# Editing a nanobody against a bacterial copper chaperone

Target, a bacterial copper chaperone: MSRITLKIGGMSCEHCVQRVTRALSALPGVKEVRVDLATGTASLEKPEELSREEIIRAVEEAGYRVEE

Starting nanobody, numbered sequentially along the chain: QVQLVESGGGLVQAGDSLRLSCAASGRTDDTAYYAWFRQAPGKEREFVAAITAIFGRTYYADSVRGRFTISKDNAKNTVNLRMNSLKSEDTAIYYCAAFVFDDSNEDNPGAKKSYWGQGTQVTVSS

This is the structural model for those sequences.
């Protein structure tokens, strides 16, 4: 397990926080998802076999963007 | 709230193929993903494969990649594991699992509950 933090574009309300949280939490083995609306960030613990690209894809499928 | 019933296990020879099936019933609409795990005698349960419920993306343990295929049949509401090129080290009890979002946890909207089948034995002889 390792921790990753992402900058998320397009989050403007509490409903957005819930959608990003569920999108990330739907990835196998992901735990401890924390989304901060004020900073526009999400952090999570992930298994080693789950790539950053797969995480980015899940965020984009939910309708948001990962900013790097 | 979700019930899972595995089938298709058995005794096979090394190099053979086998197909496991997992019938899901109950309230499955809030499922995040389905997975197969396995547990050999004296070992801890280990991840085998997963498939996400909405987009059908698949994930595999390194030990089975290229040999095993997880799929979902939405018409039958089943999750399947096709196992090719079986080896003696694949001998284990195989468990189907569903990881379902837990609406009752207001403080953690990403929280999940896990539901497990009873398991099906796969034995691979040389």
């Amino acid at each position: 397990m390792s921790r990753i933090t992402l900058k998320i574009g397009g989050m403007s309300c509490e409903h957005c926080v819930q959608r990003v949280t569920r999108a990330l939490s739907a990835l196998p083995g992901v735990k401890e998802v924390r989304v901060d609306l004020a900073t526009g960030t999400a952090s999570l613990e992930k298994p080693e076999e789950l790539s950053r690209e797969e995480i980015i894809r899940a965020v984009e499928e939910a309708g948001y963007r990962v900013e790097e | 709230q979700v019930q899972l019933v595995e089938s298709g296990g058995g005794l096979v020879q090394a190099g053979d193929s086998l197909r496991l099936s997992c019938a899901a019933s109950g309230r499955t609409d809030d499922t995040a993903y389905y997975a197969w795990f396995r547990q050999a005698p004296g070992k801890e349960r280990e991840f085998v494969a997963a498939i996400t419920a909405i987009f059908g993306r698949t994930y595999y343990a390194d030990s089975v990649r290229g040999r095993f295929t997880i799929s979902k049949d939405n018409a039958k509401n089943t999750v399947n594991l096709r196992m090719n090129s079986l080896k003696s080290e694949d001998t284990a009890i195989y468990y189907c699992a569903a990881f379902v979002f837990d609406d009752s946890n207001e403080d953690n909207p990403g929280a999940k509950k896990s539901y497990w089948g009873q398991g099906t034995q796969v034995t691979v002889s040389s």

All structures and outcomes here are computed predictions, unverified by experiment.

## Y59F/S114E

The binder's Y59, in CDR2, rests against target P28, L50 and E54, while S114 in CDR3 makes no lasting contact. The Y59F/S114E pair boosts predicted affinity and enters the working design. F59 keeps the same partners, and E114 finds none. Dropping a hydroxyl may suit the nonpolar P28/L50 patch, but the contacts do not explain the gain.

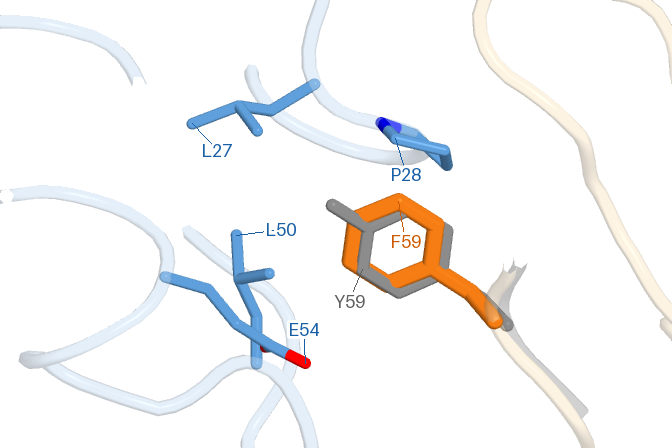
Y59F beside target L27, P28, L50 and E54, with the old side chain gray, the new one orange and target residues blue. Throughout, dashed lines are the polar contacts of just the one model drawn; the text goes by what most predictions agree on, which may be fewer bonds.

## A32L/R57D

Binder A32, in CDR1, touches target A26. The binder's R57, in CDR2, forms a salt bridge with target E61 and lies against the target's own R57. Carrying A32L/R57D, the nanobody is predicted to bind far more weakly than the working design. L32 keeps A26, and D57 pairs with target R57, but the E61 bridge disappears, as does one from binder D30 to target R22. Relieving the like-charge pairing apparently cannot offset these losses.

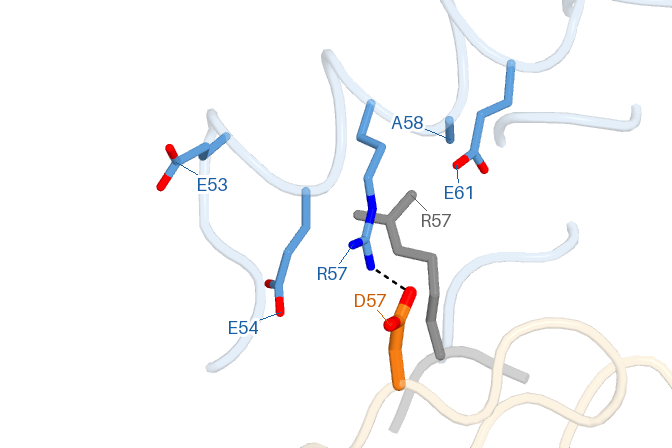
R57D with target E53, E54, R57, A58 and E61.

## P109Y/K112L

In CDR3, P109 touches target T21, and K112 hydrogen-bonds to the backbone of target S25. Together these edits raise predicted affinity, and both carry forward. Y109 spreads over target V17, Q18 and T21, and its backbone hydrogen-bonds to R22, while L112 only grazes S25. Broader coverage of this helix may outweigh the loss of the K112 bond, binder D30's bridge to R22, and binder F101's contacts with S25 and A26.

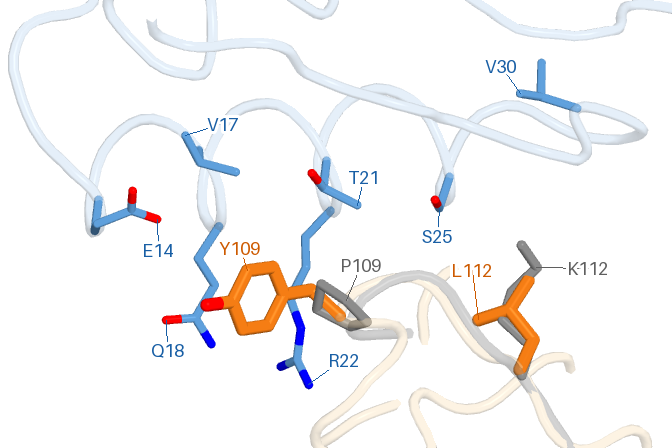
P109Y/K112L with target E14, V17, Q18, T21, R22, S25 and V30.

## A50D/R57Q

Binder A50, in CDR2, sits against target P28, and binder R57 bridges to E61. For A50D/R57Q, the predicted strength of binding shrinks sharply. No reliable bound arrangement emerges. Pressing a carboxylate against proline and giving up a salt bridge could both be costly.

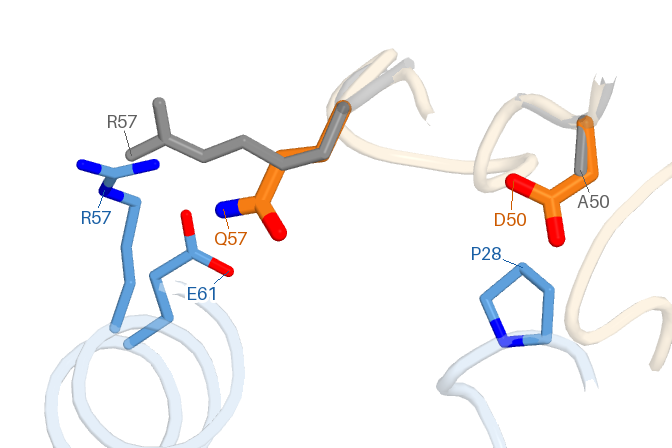
A50D/R57Q laid onto the earlier design's pose, with target P28, R57 and E61.

## Y33G/G110Y

Binder Y33, in CDR1, contacts target A26 and P28 and hydrogen-bonds to the G29 backbone. G110 in CDR3 brushes target T21 and S25. This variant looks like a much worse binder than the working design in the model, which cannot place it with confidence. Glycine strips away the ring at 33, and tyrosine may crowd position 110.

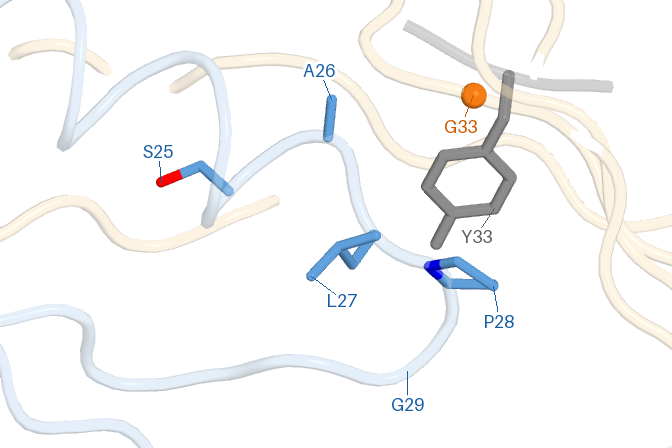
Y33G with target S25, A26, L27, P28 and G29.

## Y33T/F55R

Binder Y33 lies along the target's A26–G29 stretch, and F55 in CDR2 leans on target E61. If Y33T/F55R is made, binding is predicted to be far poorer. Its position on the target is uncertain. Threonine may be too short to replace tyrosine, and R55, though suited to a glutamate, may add repulsion near both chains' R57.

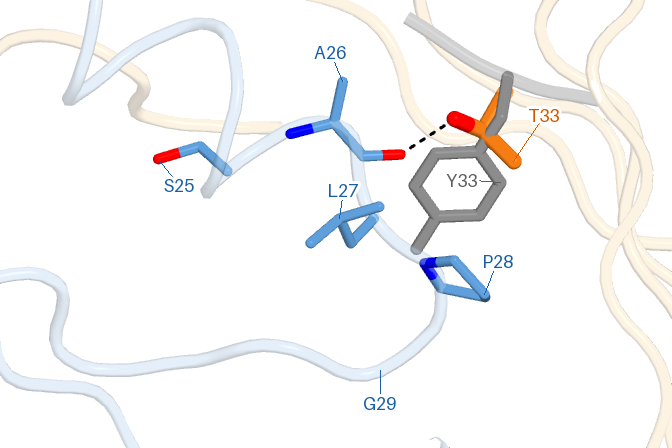
Y33T with target S25, A26, L27, P28 and G29.

## Y33I/D103E

Binder Y33 meets target A26, P28 and G29, while D103 in CDR3 just reaches target R22. The Y33I/D103E pair severely compromises predicted affinity. E103 gains a salt bridge with R22, but I33 retains only P28, and binder A50 loses that proline. Nonpolar bulk alone seems a poor substitute for tyrosine's reach.

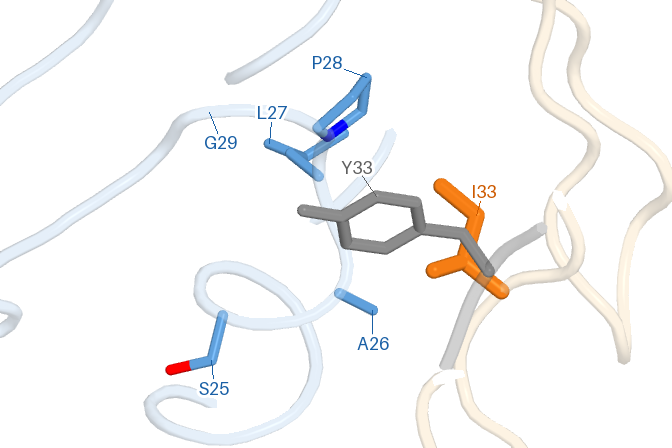
Y33I with target S25, A26, L27, P28 and G29.

## F59W/F101L

Binder F59 covers target L27, P28, L50 and E54, and F101 in CDR3 rests on target R22. Carrying F59W/F101L, the nanobody is expected to bind much more weakly than the working design. No dependable complex is found. Tryptophan may overfill its patch, while leucine lacks the flat face a ring offers arginine.

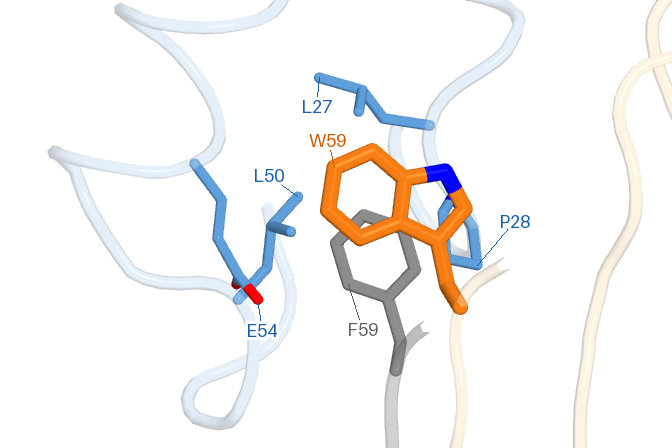
F59W with target L27, P28, L50 and E54.

## F55Q/F101L

The binder's F55 and F101 lie against target E61 and R22, respectively. These edits lower predicted affinity greatly. Q55 hydrogen-bonds to E61, and L101 still touches R22. Binder Y109, however, loses V17 and its backbone bond to R22, while gaining a hydrogen bond to Q18. F101 may help position that tyrosine.

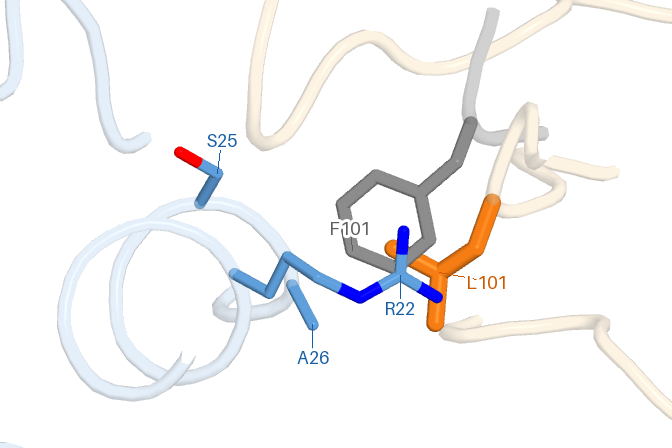
F101L with target R22, S25 and A26.

## R57H/F101L

Binder R57 pairs with target E61, and F101 contacts target R22. For R57H/F101L, the computed strength of binding falls steeply. H57 trades the salt bridge for a hydrogen bond, and L101 stays on R22. Binder Y109 again loses V17 and its bond to R22, which casts suspicion on the shared F101L edit.

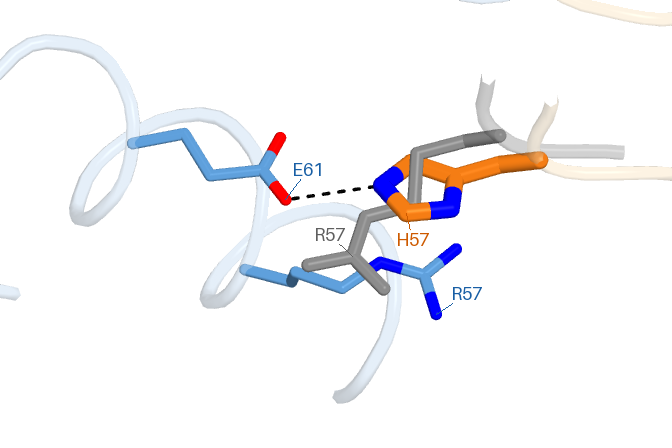
The binder's R57H with target R57 and E61.

## F55Y/R57P

Binder F55 and R57 both engage target E61, and the arginine also touches target R57. This variant looks like a worse binder than the working design in the prediction. Neither Y55 nor P57 holds a lasting contact. Proline removes the charge and may reshape CDR2, loosening its hold on that helix.

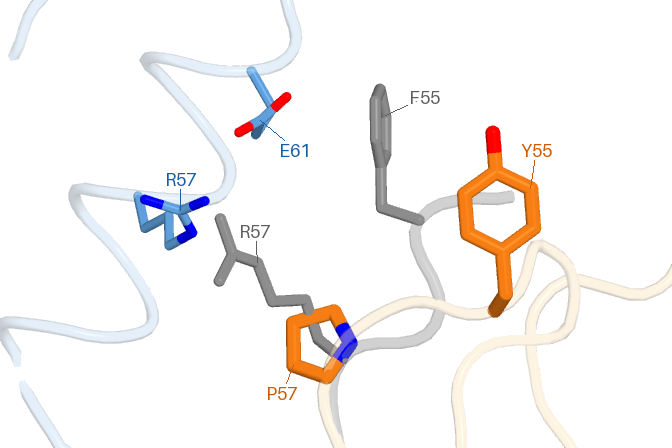
The binder's F55Y/R57P with target R57 and E61.

## A50S/R57I

Binder A50 touches target P28, while binder R57 supplies the bridge to E61. If A50S/R57I is made, binding is expected to be poorer. S50 only skims P28, though binder framework residue F47 now reaches it. I57 contacts E61 but cannot pair with its charge, a plausible part of the cost.

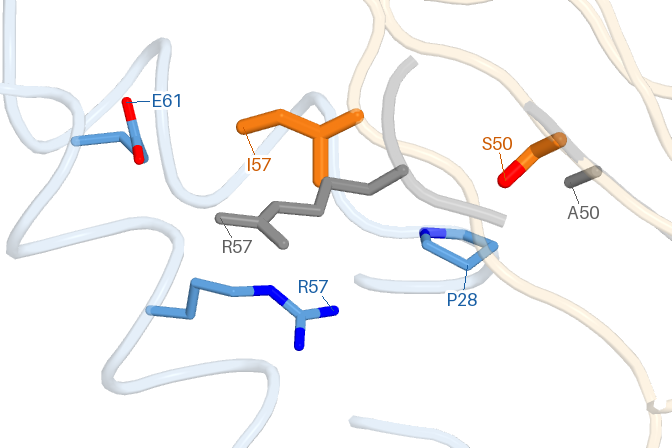
A50S/R57I with target P28, R57 and E61.

## Y33I/Y109L

Binder Y33 meets the target around P28, and Y109 spans target V17, Q18, T21 and R22. The Y33I/Y109L pair heavily compromises modelled affinity. The binder has no well-defined placement, perhaps because aliphatic side chains replace broad rings at separate parts of the interface.

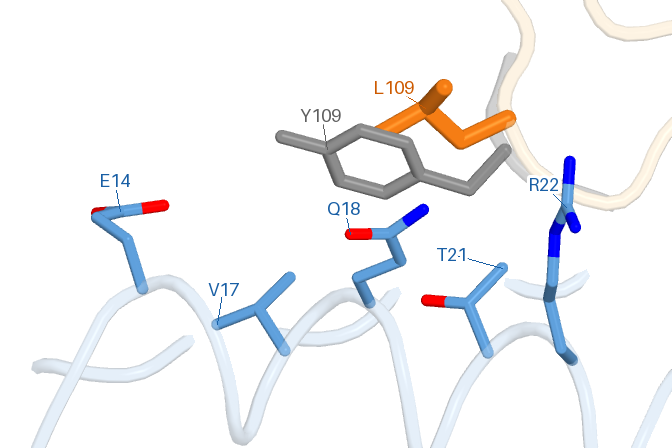
Y109L laid onto the earlier design's pose, with target E14, V17, Q18, T21 and R22.

## D30N/N108D

Neither binder D30 in CDR1 nor N108 in CDR3 has a persistent target contact in the working design. Carrying D30N/N108D, the nanobody is predicted to be a stronger binder, and this becomes the working design. N30 lightly touches target R22, and D108 stays clear of the target. These contacts do not account for the gain, which could involve loop shape or charge placement.

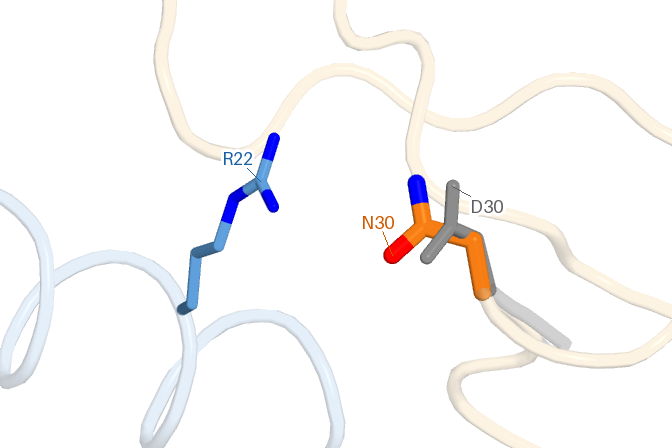
D30N with target R22.

## N30T/Y33N

Binder N30 grazes target R22, and Y33 rests on target A26 and P28. These edits lower predicted affinity drastically. The model cannot settle on a bound position. As with the other replacements at 33, losing the aromatic surface is a likely cause, though N30T may contribute.

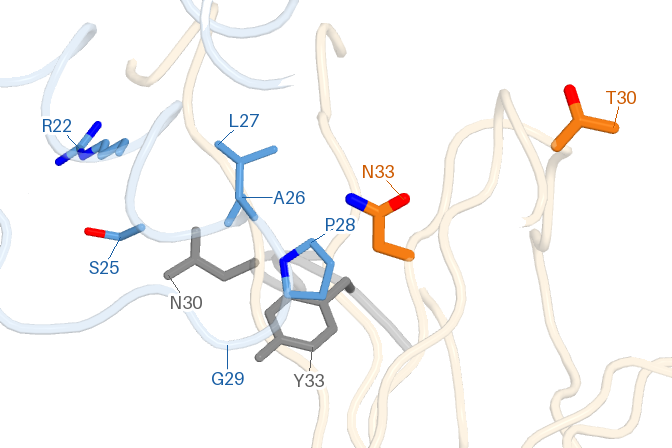
N30T/Y33N with target R22, S25, A26, L27, P28 and G29.

## F59I/F101M

Binder F59 sits on target L27, P28, L50 and E54, and F101 on target R22. For F59I/F101M, the predicted strength of binding drops markedly. I59 keeps P28 and L50 but exchanges L27 and E54 for E49. M101 keeps R22, yet binder Y109 loses V17 and its R22 bond, as it did alongside leucine. This again suggests a supporting role for the ring at 101.

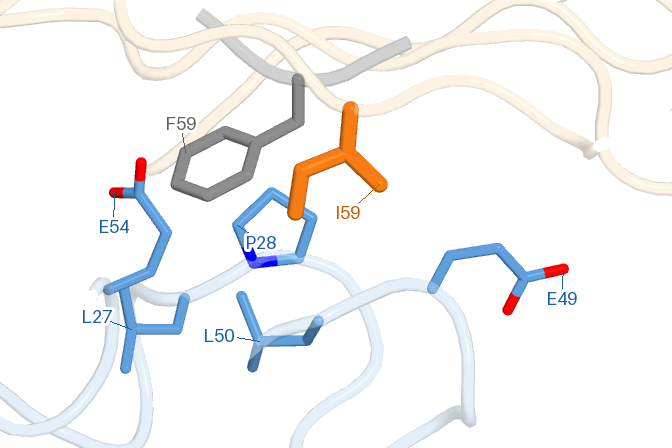
F59I with target L27, P28, E49, L50 and E54.

## F55W/Y109H

Binder F55 touches target E61. Y109 contacts target V17, Q18, T21 and R22, and in this working design also hydrogen-bonds to E14. The variant looks like a worse binder in the model. W55 keeps E61, and binder N30 gains a hydrogen bond to R22, but H109 retains only Q18. The smaller ring probably cannot span the helix as tyrosine does.

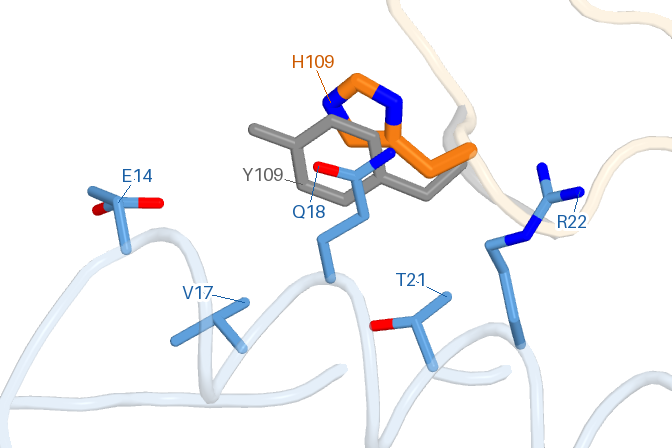
Y109H with target E14, V17, Q18, T21 and R22.

## D102F/Y109F

Binder D102, in CDR3, has only glancing contact with target R22, while Y109 extends from there to E14. If D102F/Y109F is made, binding is predicted to be poorer. F102 and F109 both hydrogen-bond to R22 through their backbones, but F109 loses E14 and V17, and binder D103 loses the salt bridge it makes with R22 in the working design. Either the missing hydroxyl or weaker charge pairing could be responsible.

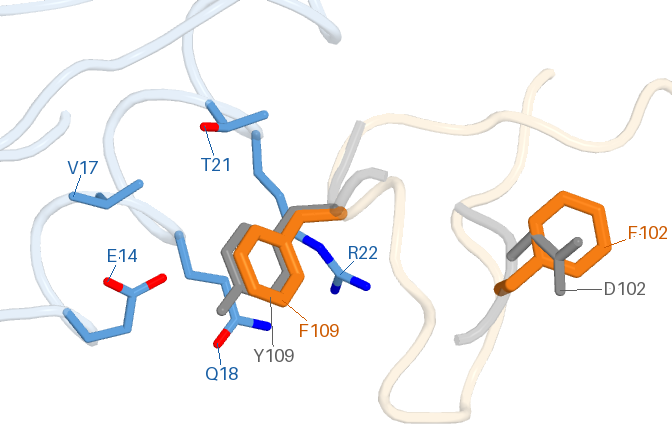
D102F/Y109F with target E14, V17, Q18, T21 and R22.

## What this target wants from a binder

The best design carries D30N/Y59F/N108D/P109Y/K112L/S114E. It is predicted to bind far better than the starting nanobody, with moderate confidence in its interface.

Final sequence: QVQLVESGGGLVQAGDSLRLSCAASGRTDNTAYYAWFRQAPGKEREFVAAITAIFGRTFYADSVRGRFTISKDNAKNTVNLRMNSLKSEDTAIYYCAAFVFDDSNEDDYGALKEYWGQGTQVTVSS

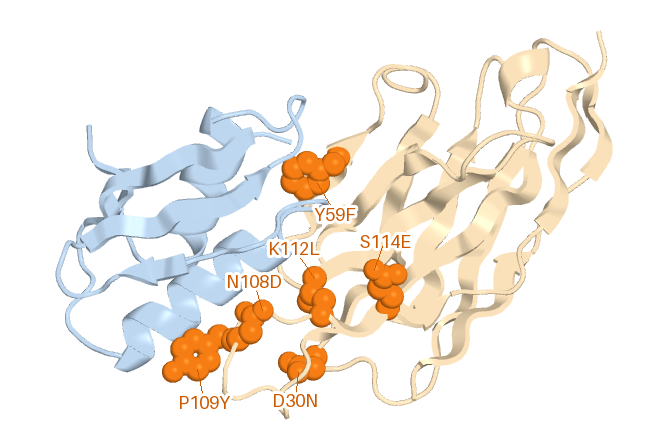
The final complex, with the target pale blue, the binder pale orange and side chains that differ from the start as orange spheres.

Because edits always come in pairs, each position's role is an inference. Around the target's P28 loop, the predictions favor tyrosine at binder position 33, a small nonpolar alanine at 50, and phenylalanine at 59, which also reaches L50 and E54. At target E61, they favor phenylalanine at 55 and arginine at 57, even with the target's own R57 close by.

Along the target's E14–R22 helix, they favor tyrosine at binder position 109, combining a broad ring with a hydrogen bond to E14. Phenylalanine at 101 appears to support it, and aspartate at 103 pairs with target R22.

The predictions argue against removing the rings at 33 and 101, resizing those at 59 and 109, putting polar groups at 50, or giving up the arginine at 57. A new salt bridge or hydrogen bond does not appear to compensate when those contacts are disturbed.